Biochemist: This site mixes greasy side chains, exposed backbone groups and acidic residues. How does a nanobody cover the first while satisfying the other two? The target is a methyltransferase domain-containing protein from Desulfolutivibrio sulfoxidireducens.

Target sequence: MHFLTFDEYLGQIAASGRAYWKKSASERWEYLAAAMGMAQVYMPESLLEIGSAGLKCSRDSICIDTNRDFPAEVYHDICEVPWPFKDKEFDMVLALQVFEHLKGHQRESFQEVKRVSKSFILSIPYKWKRDPGNCHNNLSESDLYAWTGMHPNCMAIVGHPRRLRLVARYAFE

Starting nanobody: EVQLVESGGGLVQTGDSLRLSCAASGSTSSIGKMAWFRQAPGKQRELVARVSPDGSLTYADFAKVRFTISRDTAKQTVYLQMSSLRPEDTAVYYCAVVIGNDGYWGQGTQVTVSS

A model of the two together, with the target as the first chain:
């Protein structure tokens, strides 16, 4: 499994032609690098990336996305279960800045993560101030517990003080 | 608690060979994958070679010809035999071991290859 370097990440952004990725490249790298650092020691041989929007952590991963404007190997809404994968098909799943958008489906989607994989890394916006109905508002460890029913094996809080991200890893076996 | 002890690094000349060792001790009852990674100055850490629990081996492209990974399961030790060393092999070499659901890094051993 090849995880991208910073230079390869910048090359991926340049090749995309997307101004959105260009503007936020450094900020996003901080949680991508943290997630890749957590993943690397486990030497995963199979990796599913959820909702990467064409901004992958590994060139060897399978990507799943709902938006056909982004390149992915599989197009499927992860709120719709079951996912089109076998039990324990993946050593690891990554879902970076995804679960906060699942609006009431987080627990159900997490059960599918557990079904299809041996381990999971997610990231969320951490304790951001937004309007109460905003999916980014005031997310914390208690939201992770509400979604998963588990405590993570490890966590990191990264990023700019006004834009903190929490990155957490879960092991299932 | 798990401890990983790497050894065998040092300063060598182009064309030399080196053998790295990594011994795992402590709560090691469920050792799975064992591997060597390396990190050159200013670069990110990269896989060199891995041995899986079933004995299968994986090598990075740059290592396939010149490097050999092996495992002594009785000693819970993984080795990296490096041959025909080049200056571009200069890096800190790290042992990585998966035990149960947890991953562990060694502290690293320096390999320096002079031209």
């Amino acid at each position: 499994m090849h995880f991208l370097t910073f230079d390869e990440y910048l090359g991926q952004i340049a090749a995309s032609g997307r101004a959105y990725w260009k503007k936020s490249a450094s900020e996003r790298w901080e949680y991508l690098a943290a997630a890749m650092g957590m993943a690397q020691v486990y030497m995963p041989e199979s990796l599913l990336e959820i909702g990467s929007a064409g901004l992958k952590c590994s060139r060897d991963s399978i990507c799943i996305d709902t938006n056909r404007d982004f390149p992915a190997e599989v197009y499927h809404d992860i709120c719709e279960v079951p996912w089109p994968f076998k039990d324990k098909e993946f050593d690891m799943v990554l879902a970076l800045q995804v679960f906060e958008h699942l609006k009431g489906h987080q627990r159900e989607s997490f059960q599918e993560v557990k079904r299809v994989s041996k381990s999971f890394i997610l990231s969320i916006p951490y304790k951001w101030k937004r309007d109460p109905g905003n999916c980014h508002n005031n997310l914390s460890e208690s939201d992770l517990y509400a979604w998963t029913g588990m405590h993570p094996n490890c966590m990191a809080i990264v990023g700019h003080p006004r834009r903190l991200r929490l990155v957490a890893r879960y092991a299932f076996e | 608690e798990v401890q990983l002890v790497e050894s065998g690094g040092g300063l060598v000349q182009t064309g030399d060979s080196l053998r790295l060792s990594c011994a795992a001790s402590g709560s090691t009852s469920s050792i799975g994958k064992m591997a060597w990674f390396r990190q050159a100055p200013g670069k990110q850490r990269e896989l060199v070679a891995r041995v899986s629990p079933d004995g299968s081996l994986t090598y990075a492209d740059f290592a396939k010809v010149r490097f050999t990974i092996s495992r002594d399961t009785a000693k819970q030790t993984v080795y990296l035999q490096m041959s025909s060393l080049r200056p571009e092999d200069t890096a800190v070499y790290y042992c990585a071991v998966v035990i149960g659901n947890d991953g562990y890094w060694g502290q690293g051993t320096q390999v320096t290859v002079s031209s």

Structural biologist: Every structure and binding outcome here is inferred by computation, and none is measured. Numbering runs sequentially along each chain, with no antibody scheme. The nanobody uses its framework and CDR loops to grip target residues Gln40 to Glu45, where a helix gives way to a loop. Each step is compared with the baseline, the best design so far.

Biochemist: Suppose the binder takes N101Y and G103A, both in CDR3. What happens to binding?

Structural biologist: Predicted binding falls sharply. Originally, Asn101 makes a backbone hydrogen bond to target Arg169 and rests against Ala171, while Gly103 hydrogen-bonds through its backbone to target Tyr42. The variant has no reliable pose, and this pair alone cannot tell us which mutation is responsible.

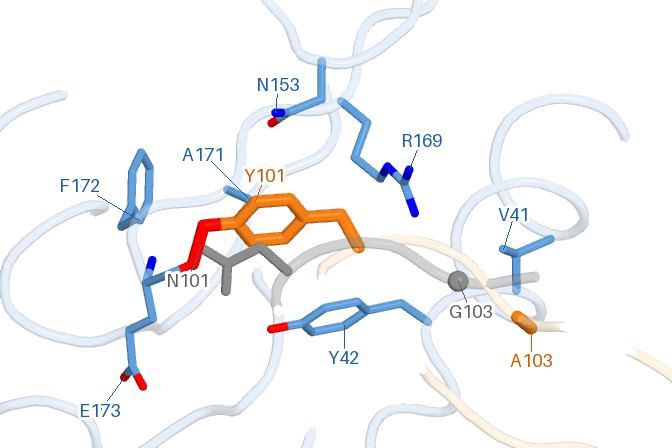
N101Y and G103A near target Tyr42, Arg169 and Ala171, with old side chains gray, new ones orange and target residues blue. Each close-up shows one of several predicted models, with close polar atoms joined by dashes; the text goes by what most predictions agree on, which may be fewer bonds.

Biochemist: G103A alone would impair recognition of the target. True?

Structural biologist: True, predicted recognition is badly impaired, again with no convincing pose. One added methyl group is enough. Glycine probably allows a close approach or a backbone conformation that the bond to target Tyr42 needs. We keep the starting design.

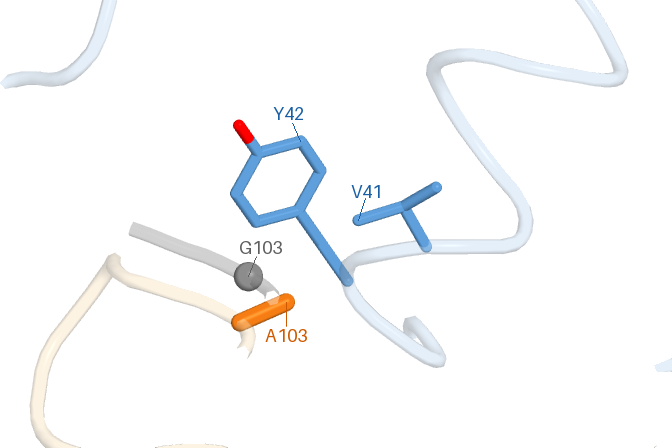
G103A beside target Val41 and Tyr42.

Biochemist: Would you expect N101L with D102Y to bind less well than the baseline?

Structural biologist: No, better binding is expected. Leu101 keeps the backbone bond to target Arg169 and the contact with Ala171, and also reaches Glu173. Asp102 only grazes target Tyr42 and Asn153, whereas Tyr102 lies against Asn153. Broader packing and the removal of a negative charge near an acidic site could both help, though the credit cannot be divided. Both mutations enter the baseline.

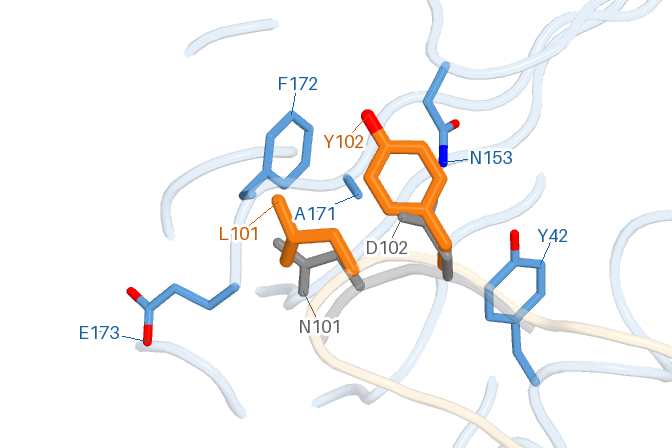
N101L and D102Y with target Tyr42, Asn153, Ala171 and Glu173.

Biochemist: How would you categorise S29K in CDR1: enhancing, reducing or neutral for predicted affinity?

Structural biologist: Neutral, by prediction. Neither serine nor lysine makes a lasting contact, so the added charge apparently finds no partner on the target. Ser29 stays.

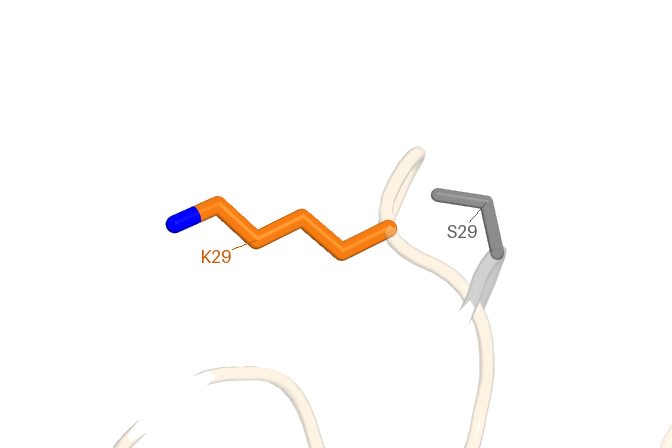
S29K, with no target residue near enough to draw.

Biochemist: What happens to binding with A35L, also in CDR1?

Structural biologist: Modelled binding drops steeply. Ala35 sits against target Met43, and with leucine the complex cannot be placed reliably. A bigger hydrophobic group might seem a good partner for methionine, but it probably takes the space Met43 occupies. The baseline is unchanged.

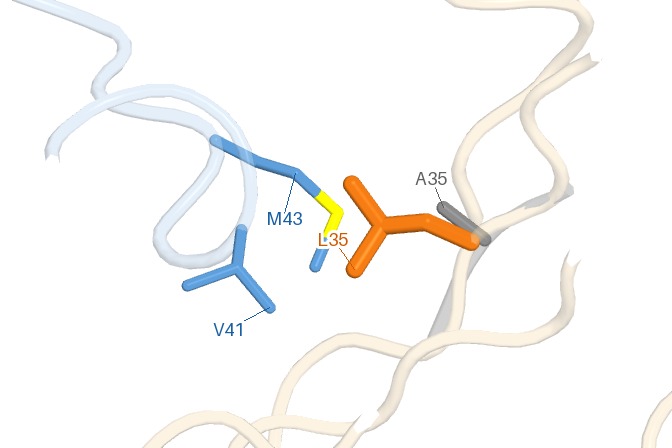
A35L laid onto the earlier design's pose, beside target Val41 and Met43.

Biochemist: L57T in CDR2 would weaken recognition. Is that so?

Structural biologist: No, computed recognition holds about steady. Neither residue engages the target consistently. Elsewhere, binder Tyr102 loses its packing against target Asn153, which suggests that this contact is not decisive by itself. Leu57 is retained.

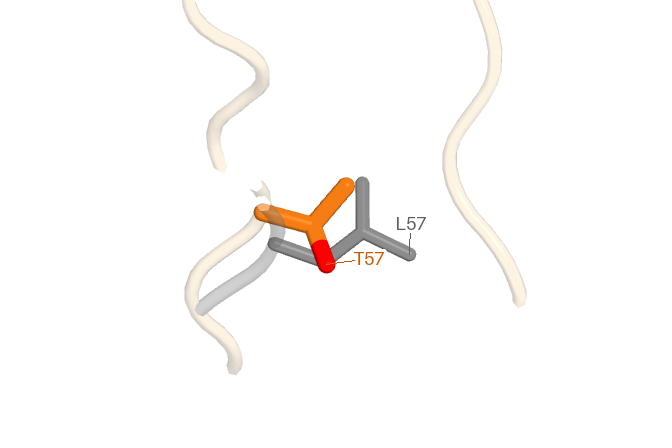
L57T, with no target residue within drawing range.

Biochemist: Is L101N with G103V expected to bind less well than the baseline?

Structural biologist: Yes, much weaker binding is predicted. No dependable pose remains to support the bonds from binder positions 101 and 103 to target Arg169 and Tyr42. Asparagine at 101 is compatible with the starting complex, while even alanine at 103 is not, so the branched valine is the likelier cause. Neither mutation is kept.

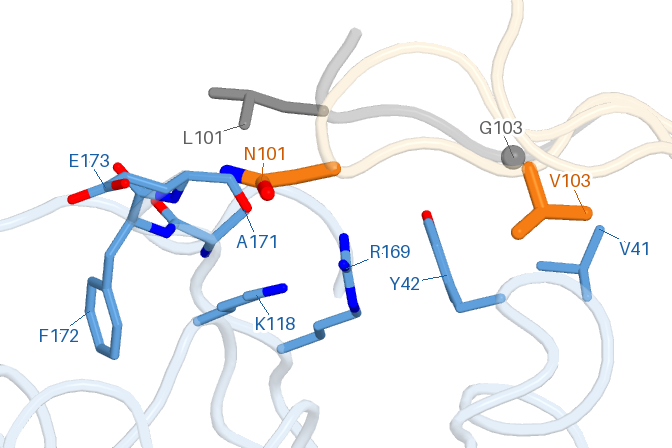
L101N and G103V laid onto the earlier design's pose, near target Tyr42, Arg169, Ala171 and Glu173.

Biochemist: Which category fits T28G in CDR1 together with T58S in CDR2?

Structural biologist: Affinity-enhancing, according to the prediction. Neither position holds a steady contact with the target before or after, so the contacts do not explain the gain, and neither mutation can be singled out. Both are carried forward.

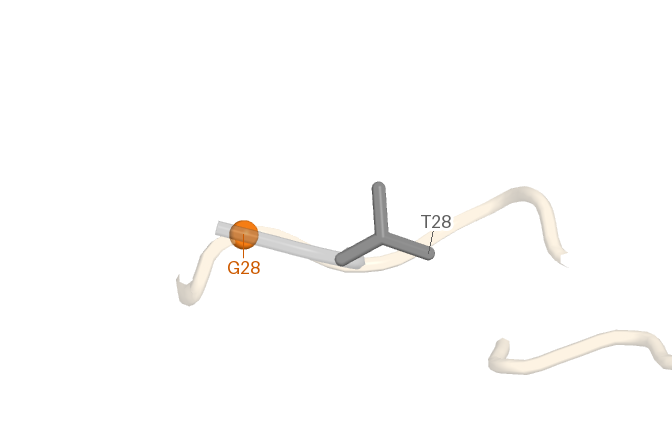
T28G, with the old binder laid onto the new pose and no target residue close enough to show.

Biochemist: If S52T goes into CDR2, what happens to binding?

Structural biologist: Predicted binding stays about level. Ser52 just brushes target Glu45, and threonine has no persistent contact. Binder Arg50 also stops packing against Glu45, at little apparent cost. We stay with serine.

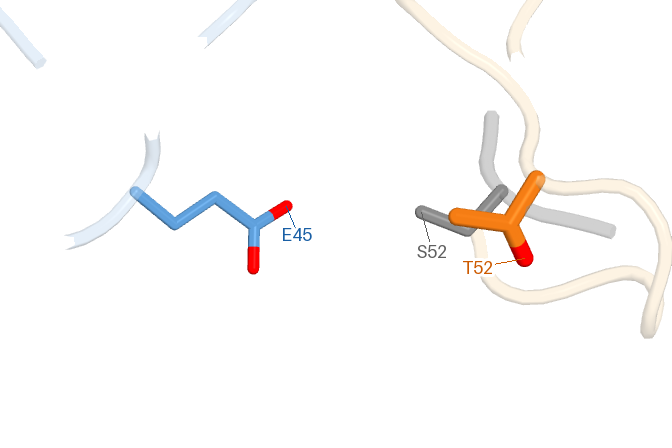
S52T beside target Glu45.

Biochemist: A35G would impair recognition. True or false?

Structural biologist: False, recognition is predicted to improve. Gly35 hardly touches target Met43, but binder Leu47 and Ala96 now both pack against that methionine. Removing the methyl group seems to let Met43 settle among other hydrophobic side chains, which fits the result with leucine at 35. Gly35 joins the baseline.

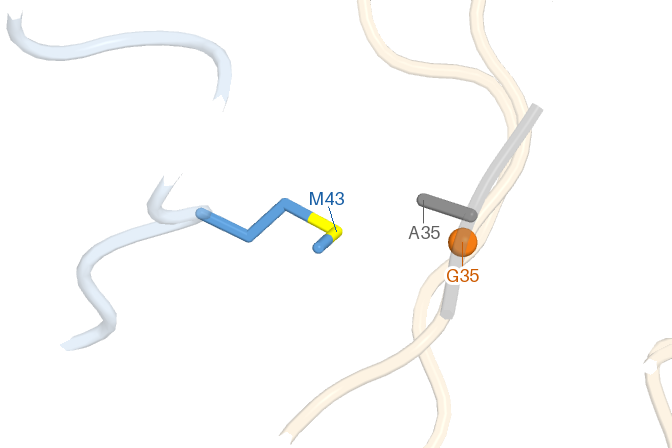
A35G next to target Met43.

Biochemist: Is weaker binding predicted for S52T combined with Y102W?

Structural biologist: No, comparable binding is predicted. In the current baseline, Ser52 hydrogen-bonds to target Glu45, which Thr52 only skims. Trp102 lies against target Asn153 much as tyrosine does. Either aromatic ring seems to serve, although small opposing effects could be hidden within the pair. The baseline stands.

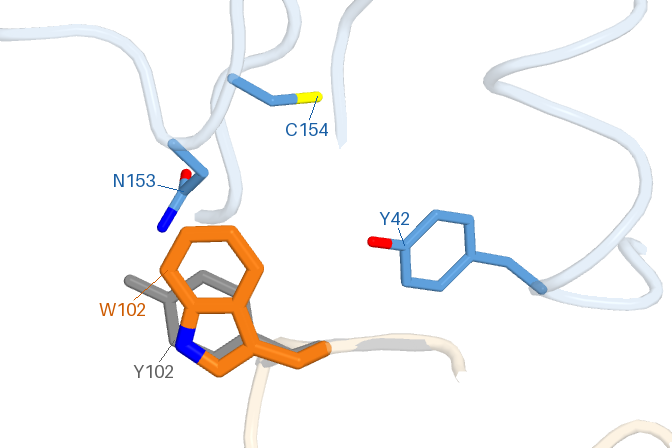
Y102W near target Tyr42, Asn153 and Cys154.

Biochemist: Is G35S enhancing, reducing or neutral?

Structural biologist: Strongly reducing for predicted affinity. Glycine leaves room beside target Met43, and the serine variant has no trustworthy pose. Since the starting design accommodates alanine, size may be only part of it: serine would also bring a hydroxyl into a greasy hollow, where it may lack a hydrogen-bond partner. Gly35 remains.

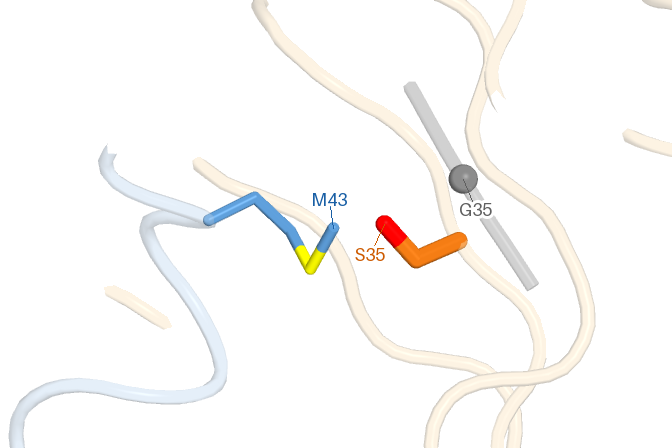
G35S beside target Met43.

Biochemist: Now take G35I with R50H in CDR2. What does binding do?

Structural biologist: It falls a long way in the prediction, and no pose is convincing. Isoleucine probably crowds target Met43. Arg50 lies against target Met43 and Glu45 and forms a salt bridge with the latter, which a shorter, mostly neutral histidine would struggle to replace. Either change could be damaging, and neither is adopted.

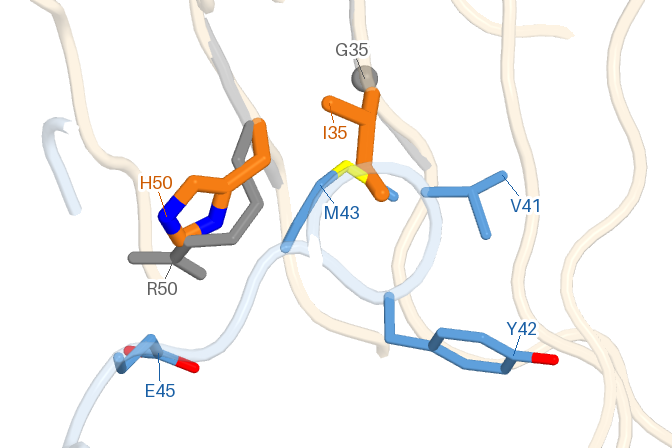
G35I and R50H laid onto the earlier design's pose, near target Met43 and Glu45.

Biochemist: A96T with Y102V, both in CDR3, would hurt recognition. Correct?

Structural biologist: Correct, modelled recognition is far poorer, although the binder still docks. Ala96 contacts target Met43, whereas Thr96 meets Val41 instead. Val102 gives up the tyrosine's packing on target Asn153 and only grazes Tyr42. The branched, polar threonine may disturb the methionine's seat, and valine offers less surface than a ring, but their effects are not separated. We keep Ala96 and Tyr102.

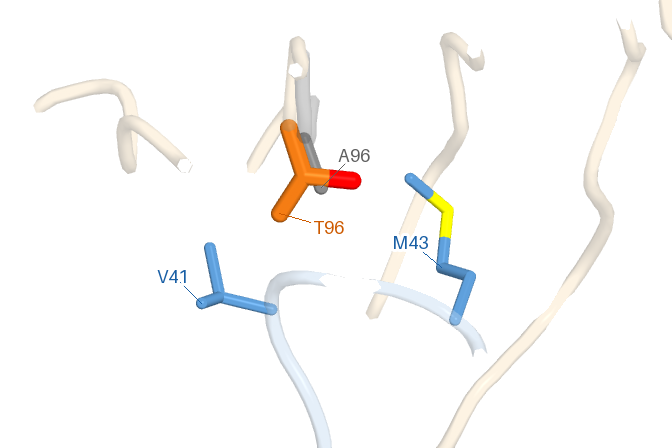
A96T with target Val41 and Met43.

Biochemist: Would R50I with V98Y in CDR3 be expected to bind less well?

Structural biologist: Yes, far weaker binding is predicted, with no credible pose. Isoleucine cannot reproduce Arg50's salt bridge to target Glu45. Val98 fits against target Tyr42, where a tyrosine may be too bulky. Both variants lacking Arg50 carry a second mutation, so its own importance remains an inference. This pair is not kept.

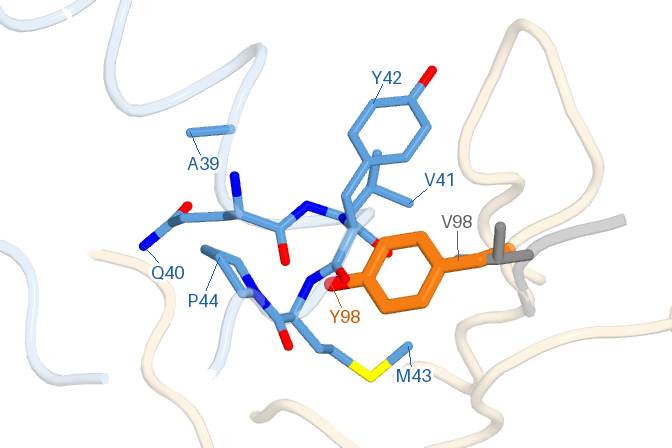
V98Y laid onto the earlier design's pose, near target Val41, Tyr42 and Met43.

Biochemist: Which design comes out best overall?

Structural biologist: The one carrying T28G, A35G, T58S, N101L and D102Y. Its predicted binding is far better than the starting design's, and its interface is modelled with confidence.

Final nanobody: EVQLVESGGGLVQTGDSLRLSCAASGSGSSIGKMGWFRQAPGKQRELVARVSPDGSLSYADFAKVRFTISRDTAKQTVYLQMSSLRPEDTAVYYCAVVIGLYGYWGQGTQVTVSS

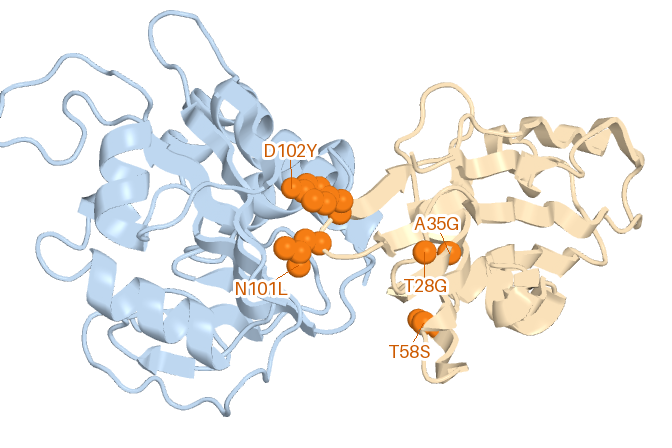
The final complex, with the target pale blue, the binder pale orange and side chains that differ from the start as orange spheres.

Biochemist: So what does this target want from a binder?

Structural biologist: The predictions favor a roomy hydrophobic seat for target Met43. Glycine at binder position 35 leaves the space, and Phe37, Leu47, Ala96 and the long side chains of Lys33 and Arg50 surround the methionine. Positive charge suits the acidic rim: Lys33 pairs with target Glu45 and Asp91, and Arg50 with Glu45.

In CDR3, they favor glycine at 103 for the backbone bond to target Tyr42, with compact Val98 alongside. Leucine at 101 covers target Ala171 and Glu173, and an aromatic ring at 102 rests on Asn153. The framework contacts, untested by mutation, complete the interface: Gln44 bonds to the backbone of target Leu4 and Phe6, Arg45 bonds to Gln40, and Trp105 lies against Gln40 and Val41.

The clearest things to avoid are any side chain at binder position 103 and a bulky or polar one at 35. With less certainty, the predictions also argue against replacing Arg50, enlarging Ala96 or Val98, or shrinking the ring at 102.